Client: How does a nanobody grip a site where greasy helical side chains lie among acids and lysines? My target is a DUF1659 domain-containing protein from Clostridium.

Target: MAATLTDNKLVIRYKVGVNEAGRDIFKQQTLKNINPEVTDEKLVEISDLVAAVLDYSVAAVRKDQSFALSR

Starting nanobody: QVQLQESGGGLVQAGGSLRLSCAASGHKLSNYPAGWFRQAPGKEREFVGAITDDKLFTSYADSVKDRFTISRDNAKNTVYLEMNNLKPEDTAVYYCAALRRRRKLDTGGGQLAYWGQGTQVTVSS

Co-folded model of the target and the binder:
Amino acid sequence: MAATLTDNKLVIRYKVGVNEAGRDIFKQQTLKNINPEVTDEKLVEISDLVAAVLDYSVAAVRKDQSFALSR
Amino acid sequence: QVQLQESGGGLVQAGGSLRLSCAASGHKLSNYPAGWFRQAPGKEREFVGAITDDKLFTSYADSVKDRFTISRDNAKNTVYLEMNNLKPEDTAVYYCAALRRRRKLDTGGGQLAYWGQGTQVTVSS
Repeated sequence: MAATLTDNKLVIRYKVGVNEAGRDIFKQQTLKNINPEVTDEKLVEISDLVAAVLDYSVAAVRKDQSFALSR
Repeated sequence: QVQLQESGGGLVQAGGSLRLSCAASGHKLSNYPAGWFRQAPGKEREFVGAITDDKLFTSYADSVKDRFTISRDNAKNTVYLEMNNLKPEDTAVYYCAALRRRRKLDTGGGQLAYWGQGTQVTVSS
């Protein structure tokens, strides 16, 4: 039984503002097709770059992976 | 004094190609991730794509995937965006950006990234 990585995504949740009722507004950016050799430190650096340029605050960063099982 | 300067924009017909360049002075791009962003009139600035310092990570917005390619030439301190099969909806001012410093030693306030003044890309139908 072998597991093959079929999906490797960086999911970044940003706080982008506050609505009229005072509640936080969030957006999500998904970066797909991440080379599995990329370190977590470098992925966080990418999230920091995106947040800085778009003037957002990073609320959460996670890595989502999917695998196919084969014989 | 750090400057990022985009170039290579212009007017192109739909289906055409352009190569944007982003040259830096006063900052060693080879040590940091870099990316491209764009803003069309009346719209929010959006992510186009990014590349890590070691080039192992490249990622693109869904709207440009398979048409745009980010590369970097660390010896020339330059990041590129190759745009193929351009569409009218790609019309925007394009900005390059680079992270200012590595996260683990960042003790200060201020700007985490540098970005340039942008270069206009116009794709006619």

Consultant: It has to cover the hydrophobic surface while accommodating the charges around it. At the start, the binder's Phe37, Phe47 and Phe57 cover target residues including Leu31, Ile46, Val50 and Leu54, while salt bridges reach the target's Lys27, Lys32, Lys42, Glu45 and Asp48. Every structure and every gain, loss or tie here is a computed estimate, not a measurement. Numbering runs sequentially along each chain.

Client: The first round puts tyrosine in place of Leu99, a CDR3 residue resting against the target's Glu45, Asp48 and Leu49. What happens?

Consultant: Computed binding holds level, so the baseline stays. Tyrosine keeps those neighbours and hydrogen-bonds to Asp48. The binder's Arg101 gains a salt bridge while Arg102 and Arg103 lose theirs, so the changes may cancel.

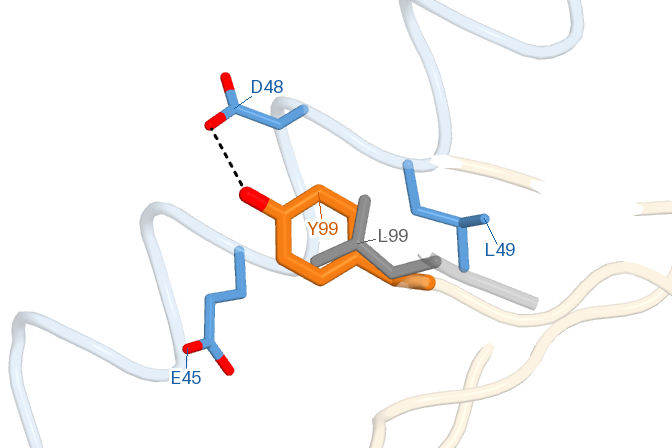
Tyrosine in place of Leu99 near the target's Glu45, Asp48 and Leu49, with the old side chain gray, the new orange and target residues blue. These views use one predicted model apiece and draw its polar contacts as dashes; only those that persist from model to model count as bonds in the text.

Client: What about leucine in place of Ala98, with tyrosine in place of Arg102? In CDR3, Ala98 grazes the target's Leu49, and Arg102 pairs with Glu45 but lies near the like-charged Lys42.

Consultant: The predicted effect is neutral, and neither is kept. Leu98 still only grazes Leu49, Tyr102 finds no lasting partner, and the binder's Arg103 loses Asp48. Relief of charge repulsion might offset the lost bridges.

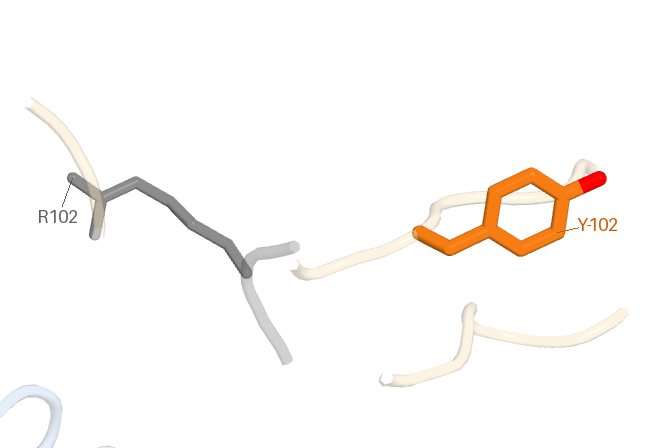
Tyrosine in place of Arg102, with the old binder laid onto the new pose and no target residue near enough to draw.

Client: And glycine in place of Leu99, giving up the side chain that meets the target's Glu45, Asp48 and Leu49?

Consultant: Again, no real change is predicted, and the baseline stands. Glycine just brushes Leu49, and the bridges from the binder's Arg102 and Arg103 go. Its Pro33 now reaches Leu49, perhaps compensating.

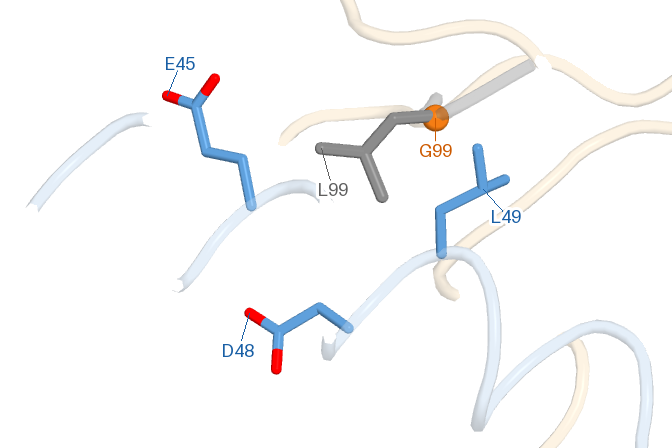
Glycine in place of Leu99, with the target's Glu45, Asp48 and Leu49.

Client: Next is valine in place of Leu112, a CDR3 residue in faint contact with the target's Ala52.

Consultant: That outperforms in silico and becomes the baseline. Valine touches Ala52 just as lightly. Elsewhere, the binder's Phe37 gains Leu49 and Leu56 gains Val38, while Phe47 and Ser59 ease off Leu31. A small change of seating may be responsible; the local contact explains little.

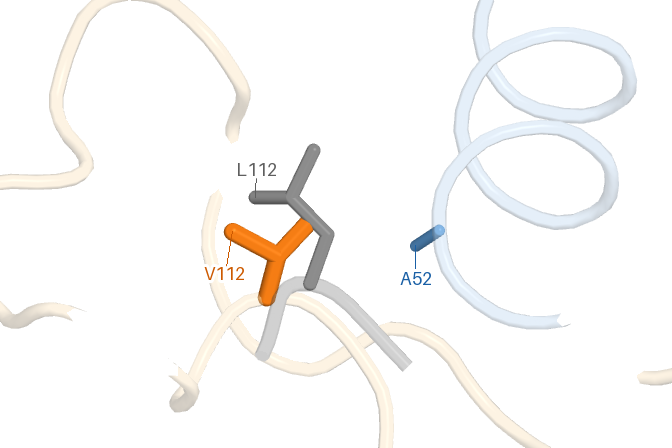
Valine in place of Leu112, beside the target's Ala52.

Client: With Val112 carried forward, how does tyrosine in place of Arg102 fare alone? The arginine bridges to the target's Glu45.

Consultant: Computed binding goes down, so arginine stays. Tyrosine makes no stable contact, and the binder's Phe37 loses Leu49. The missing charge pair is a plausible cost, though the earlier tie suggests that it depends on context.

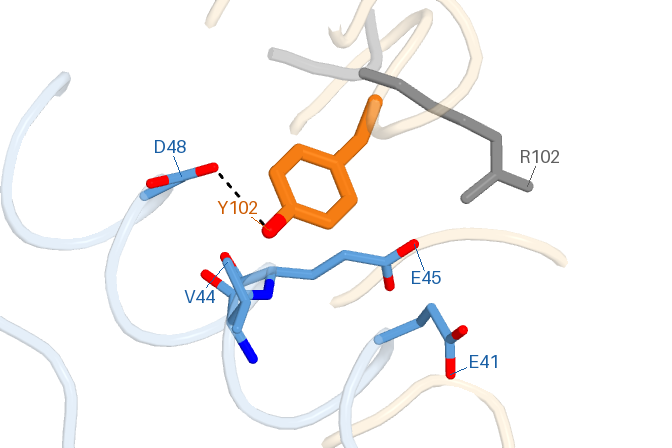
Tyrosine in place of Arg102, with the target's Glu41, Val44, Glu45 and Asp48.

Client: Suppose histidine in place of Pro33 accompanies tyrosine in place of Arg102. The CDR1 proline and the arginine both contact the target's Glu45.

Consultant: The pair is a far poorer predicted binder and is dropped. No reliable binding arrangement emerges, so there are no contacts to interpret. Disturbing both partners of Glu45 may be too much, but histidine's own effect is unknown.

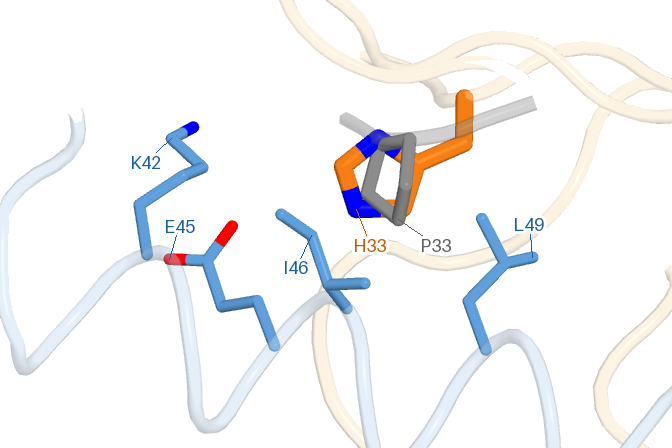
Histidine in place of Pro33, with the target's Lys42, Glu45, Ile46 and Leu49.

Client: In CDR2, what of threonine in place of Asp54, plus aspartate in place of Ser59? Asp54 lies against the target's Lys42, and Ser59 skims Gln29 and Leu31.

Consultant: The predicted effect is strongly negative, and both are discarded. The binder cannot be placed with confidence. Removing an acid beside lysine could hurt, as could adding one beside leucine; this round cannot separate them.

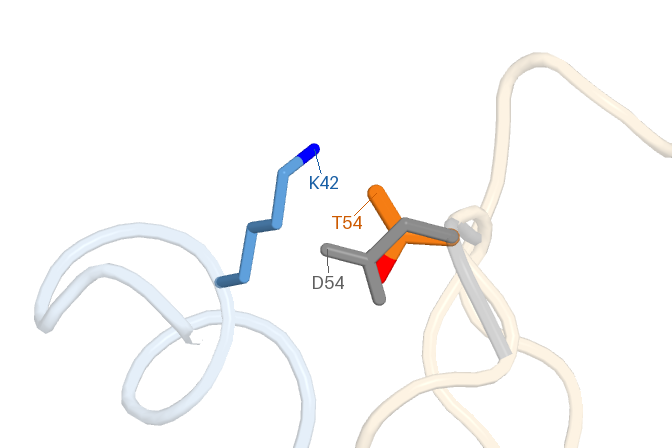
Threonine in place of Asp54 near the target's Lys42, with the variant laid onto the earlier design's pose.

Client: How about arginine in place of Leu99, which now contacts the target's Asp48 and Leu49?

Consultant: It underperforms badly in silico, so leucine remains. Arginine touches Asp48 without forming a salt bridge and gives up Leu49, as does the binder's Phe37. The likely cost is lost hydrophobic cover with no charge pair in return.

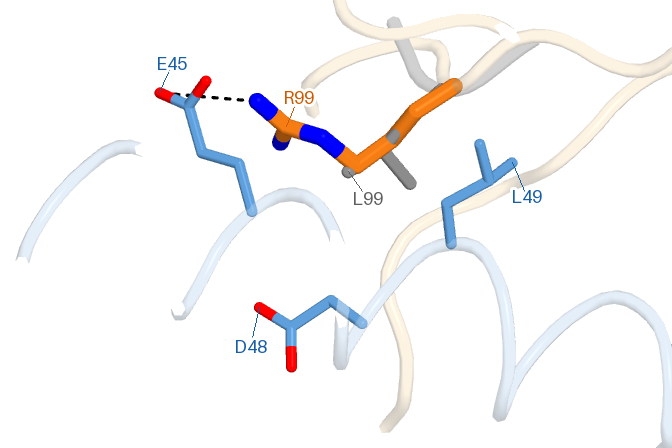
Arginine in place of Leu99, with the target's Glu45, Asp48 and Leu49.

Client: And aspartate in place of Pro33, which leans on the target's Glu45?

Consultant: This is expected to reduce affinity sharply and is not kept. The modelled complex is too uncertain to read, but an acid facing Glu45 would probably be repelled.

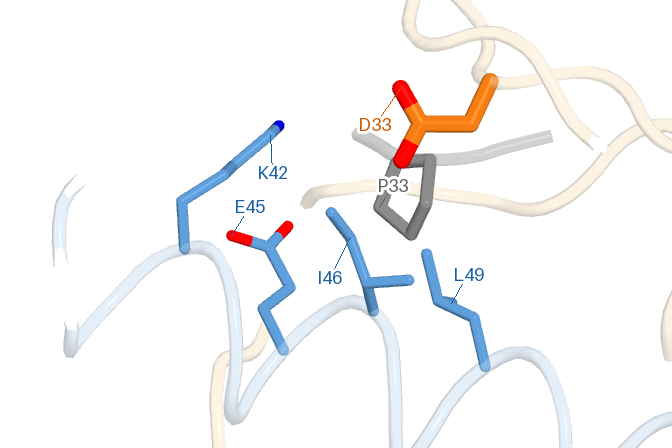
Aspartate in place of Pro33, with the target's Lys42, Glu45, Ile46 and Leu49.

Client: What about arginine in place of Thr52, in CDR2? The threonine sits against the target's Lys42 and Ile46.

Consultant: Computed binding drops steeply, and threonine stays. There is no trustworthy model of the complex. A long, positive side chain may both crowd Ile46 and repel Lys42.

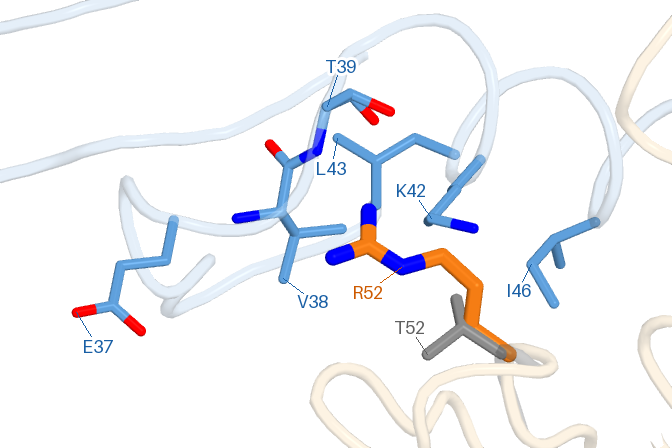
Arginine in place of Thr52, laid onto the earlier design's pose, with target residues including Lys42, Leu43 and Ile46.

Client: Now take histidine in place of Pro33 together with arginine in place of Leu99. The old residues meet the target's Glu45, and its Asp48 and Leu49, respectively.

Consultant: This is a better predicted binder, and both enter the baseline. His33 nestles against Lys42, Glu45 and Ile46, hydrogen-bonding to Glu45. Arg99 now forms a salt bridge with Asp48 and keeps Leu49 covered. The binder's Asp54 also pairs with Lys42, and Glu44 bonds to Tyr56. Since arginine alone fares badly, histidine may set up a geometry in which it can pair. Histidine is never tested alone.

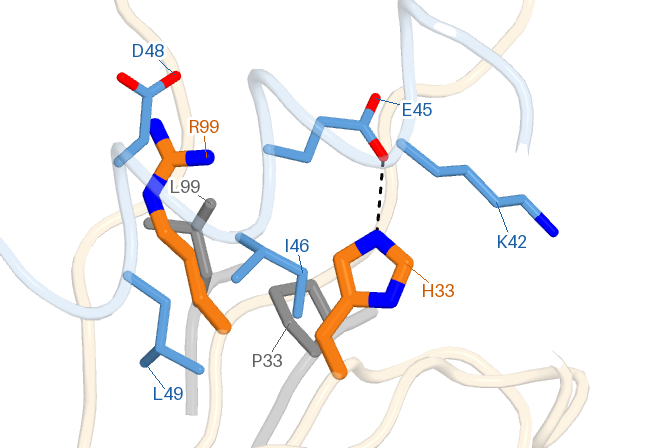
Histidine in place of Pro33 and arginine in place of Leu99, with the target's Lys42, Glu45, Ile46, Asp48 and Leu49.

Client: From there, what does arginine in place of Ser59 do? The serine now hydrogen-bonds to the backbone of the target's Lys32.

Consultant: The predicted effect is heavily negative, so the baseline holds. Arginine bonds to Gln29 and lies along Leu31, but the binder's Phe47 loses Leu31, and Glu44 loses Lys27 and Tyr56. Its bulk seems to displace the neighbouring framework.

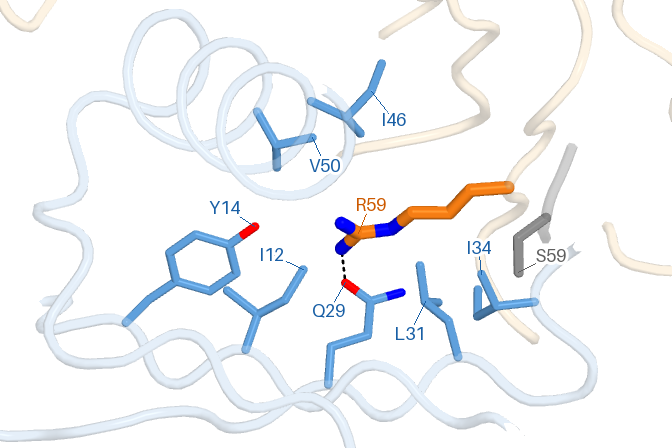
Arginine in place of Ser59, with target residues including Gln29, Leu31 and Ile34.

Client: And valine in place of Ser59, removing the hydroxyl near the target's Lys32 backbone?

Consultant: Valine underperforms in silico and is set aside. It touches the target's Ile34, but the binder's Phe57 slides from Leu31 and Ile34 toward Asn35 and Glu37, and Asp54 loses its bridge to Lys42. Even a small branched side chain may crowd that ring.

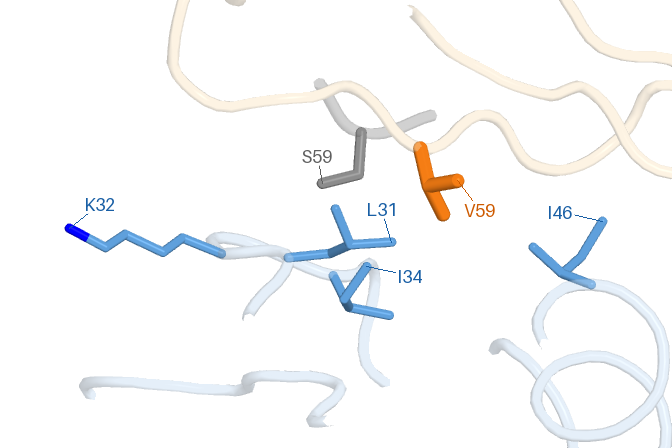
Valine in place of Ser59, with the target's Leu31, Lys32, Ile34 and Ile46.

Client: What about glycine in place of Ser59, the same partner of the target's Lys32 backbone?

Consultant: That is expected to enhance affinity, and it joins the baseline. Glycine only skims Leu31 and Ile34, while the backbone of the binder's Leu56 gains a hydrogen bond to Asn35, though Arg102 loses a bridge to Glu41. Room for CDR2 to settle apparently matters more than serine's bond, consistent with the larger replacements here.

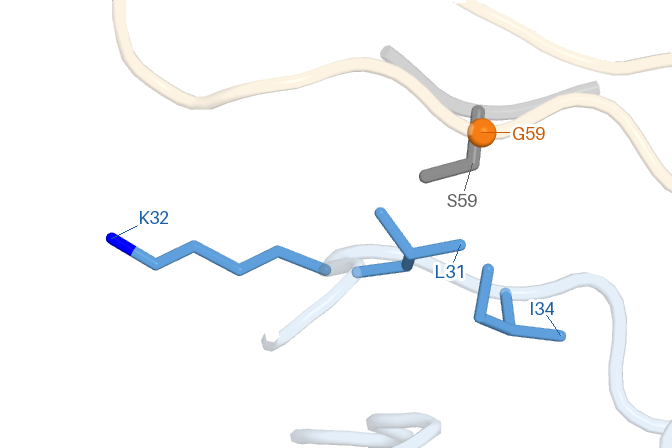
Glycine in place of Ser59, with the target's Leu31, Lys32 and Ile34.

Client: Consider phenylalanine in place of Ala50, with glutamine in place of Leu56. In CDR2, Ala50 touches the target's Ile46, and Leu56 makes that backbone bond to Asn35.

Consultant: Computed binding goes down a long way, and neither stays. Phe50 reaches Leu31, Ile34 and Ile46, but the binder's Phe57 loses Leu10 and Leu31, Thr52 loses Ile46, and Gln56 holds nothing steadily. The rings may compete for space, although glutamine could share the blame.

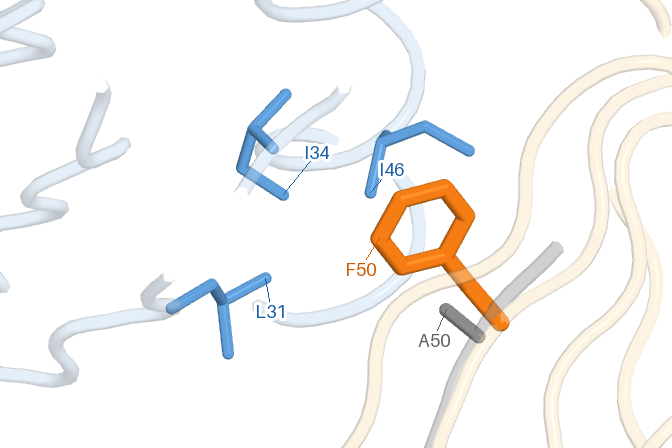
Phenylalanine in place of Ala50, with the target's Leu31, Ile34 and Ile46.

Client: And arginine in place of Ala50 alone, where it meets the target's Ile46?

Consultant: It makes a much poorer predicted binder, so alanine stays. Arginine bonds to the target's Tyr14 and Gln29 and contacts Ile46 and Val50, yet the binder's Phe47 loses Leu31, and Glu44 loses Lys27 and Tyr56. Again, bulk appears to win contacts at its neighbours' expense.

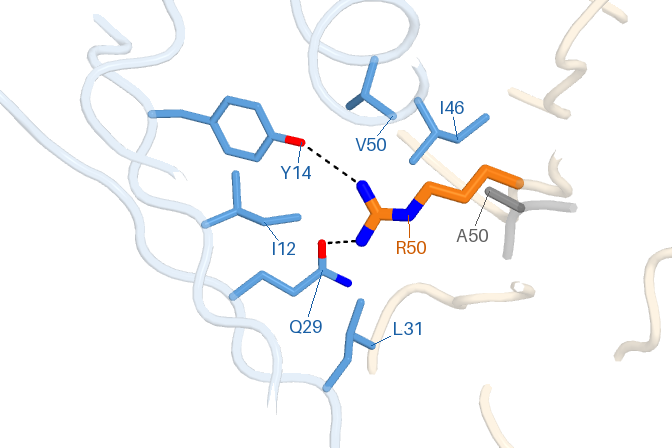
Arginine in place of Ala50, with target residues including Tyr14, Gln29, Ile46 and Val50.

Client: Which design comes out best overall?

Consultant: The one carrying His33, Gly59, Arg99 and Val112. It far outperforms the start in silico, with a confidently modelled interface.

Final nanobody: QVQLQESGGGLVQAGGSLRLSCAASGHKLSNYHAGWFRQAPGKEREFVGAITDDKLFTGYADSVKDRFTISRDNAKNTVYLEMNNLKPEDTAVYYCAARRRRRKLDTGGGQVAYWGQGTQVTVSS

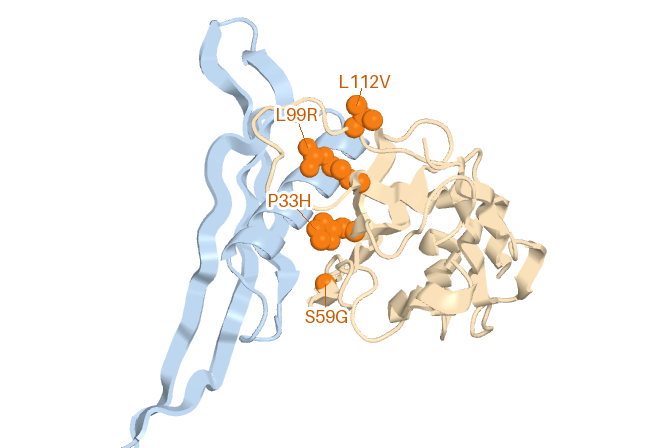
The final complex, target pale blue and binder pale orange, with side chains that differ from the start as orange spheres.

Client: So what does this target want from a binder?

Consultant: The predictions favor aromatic cover over its hydrophobic surface: the binder's Phe57 on Leu10, Leu31, Ile34, Val38, Leu43 and Ile46, with Phe37, Phe47 and Trp115 extending across Val50, Val53 and Leu54. Those aromatics are never varied, so their role is inferred from contacts. Nearby, binder positions 50, 52 and 59 appear to need small side chains, with glycine best of those tried at 59.

Around that core, the models favor complementary polar groups. The binder's Glu44 meets Lys27, Asp62 meets Lys32, and Asp53 and Asp54 meet Lys42. The target's acidic Glu45 and Asp48 suit His33 and Arg99 together, with Arg102 retained. The predictions argue against an acid at 33, arginine at 99 without its histidine partner, and bulk in CDR2 that displaces the phenylalanines.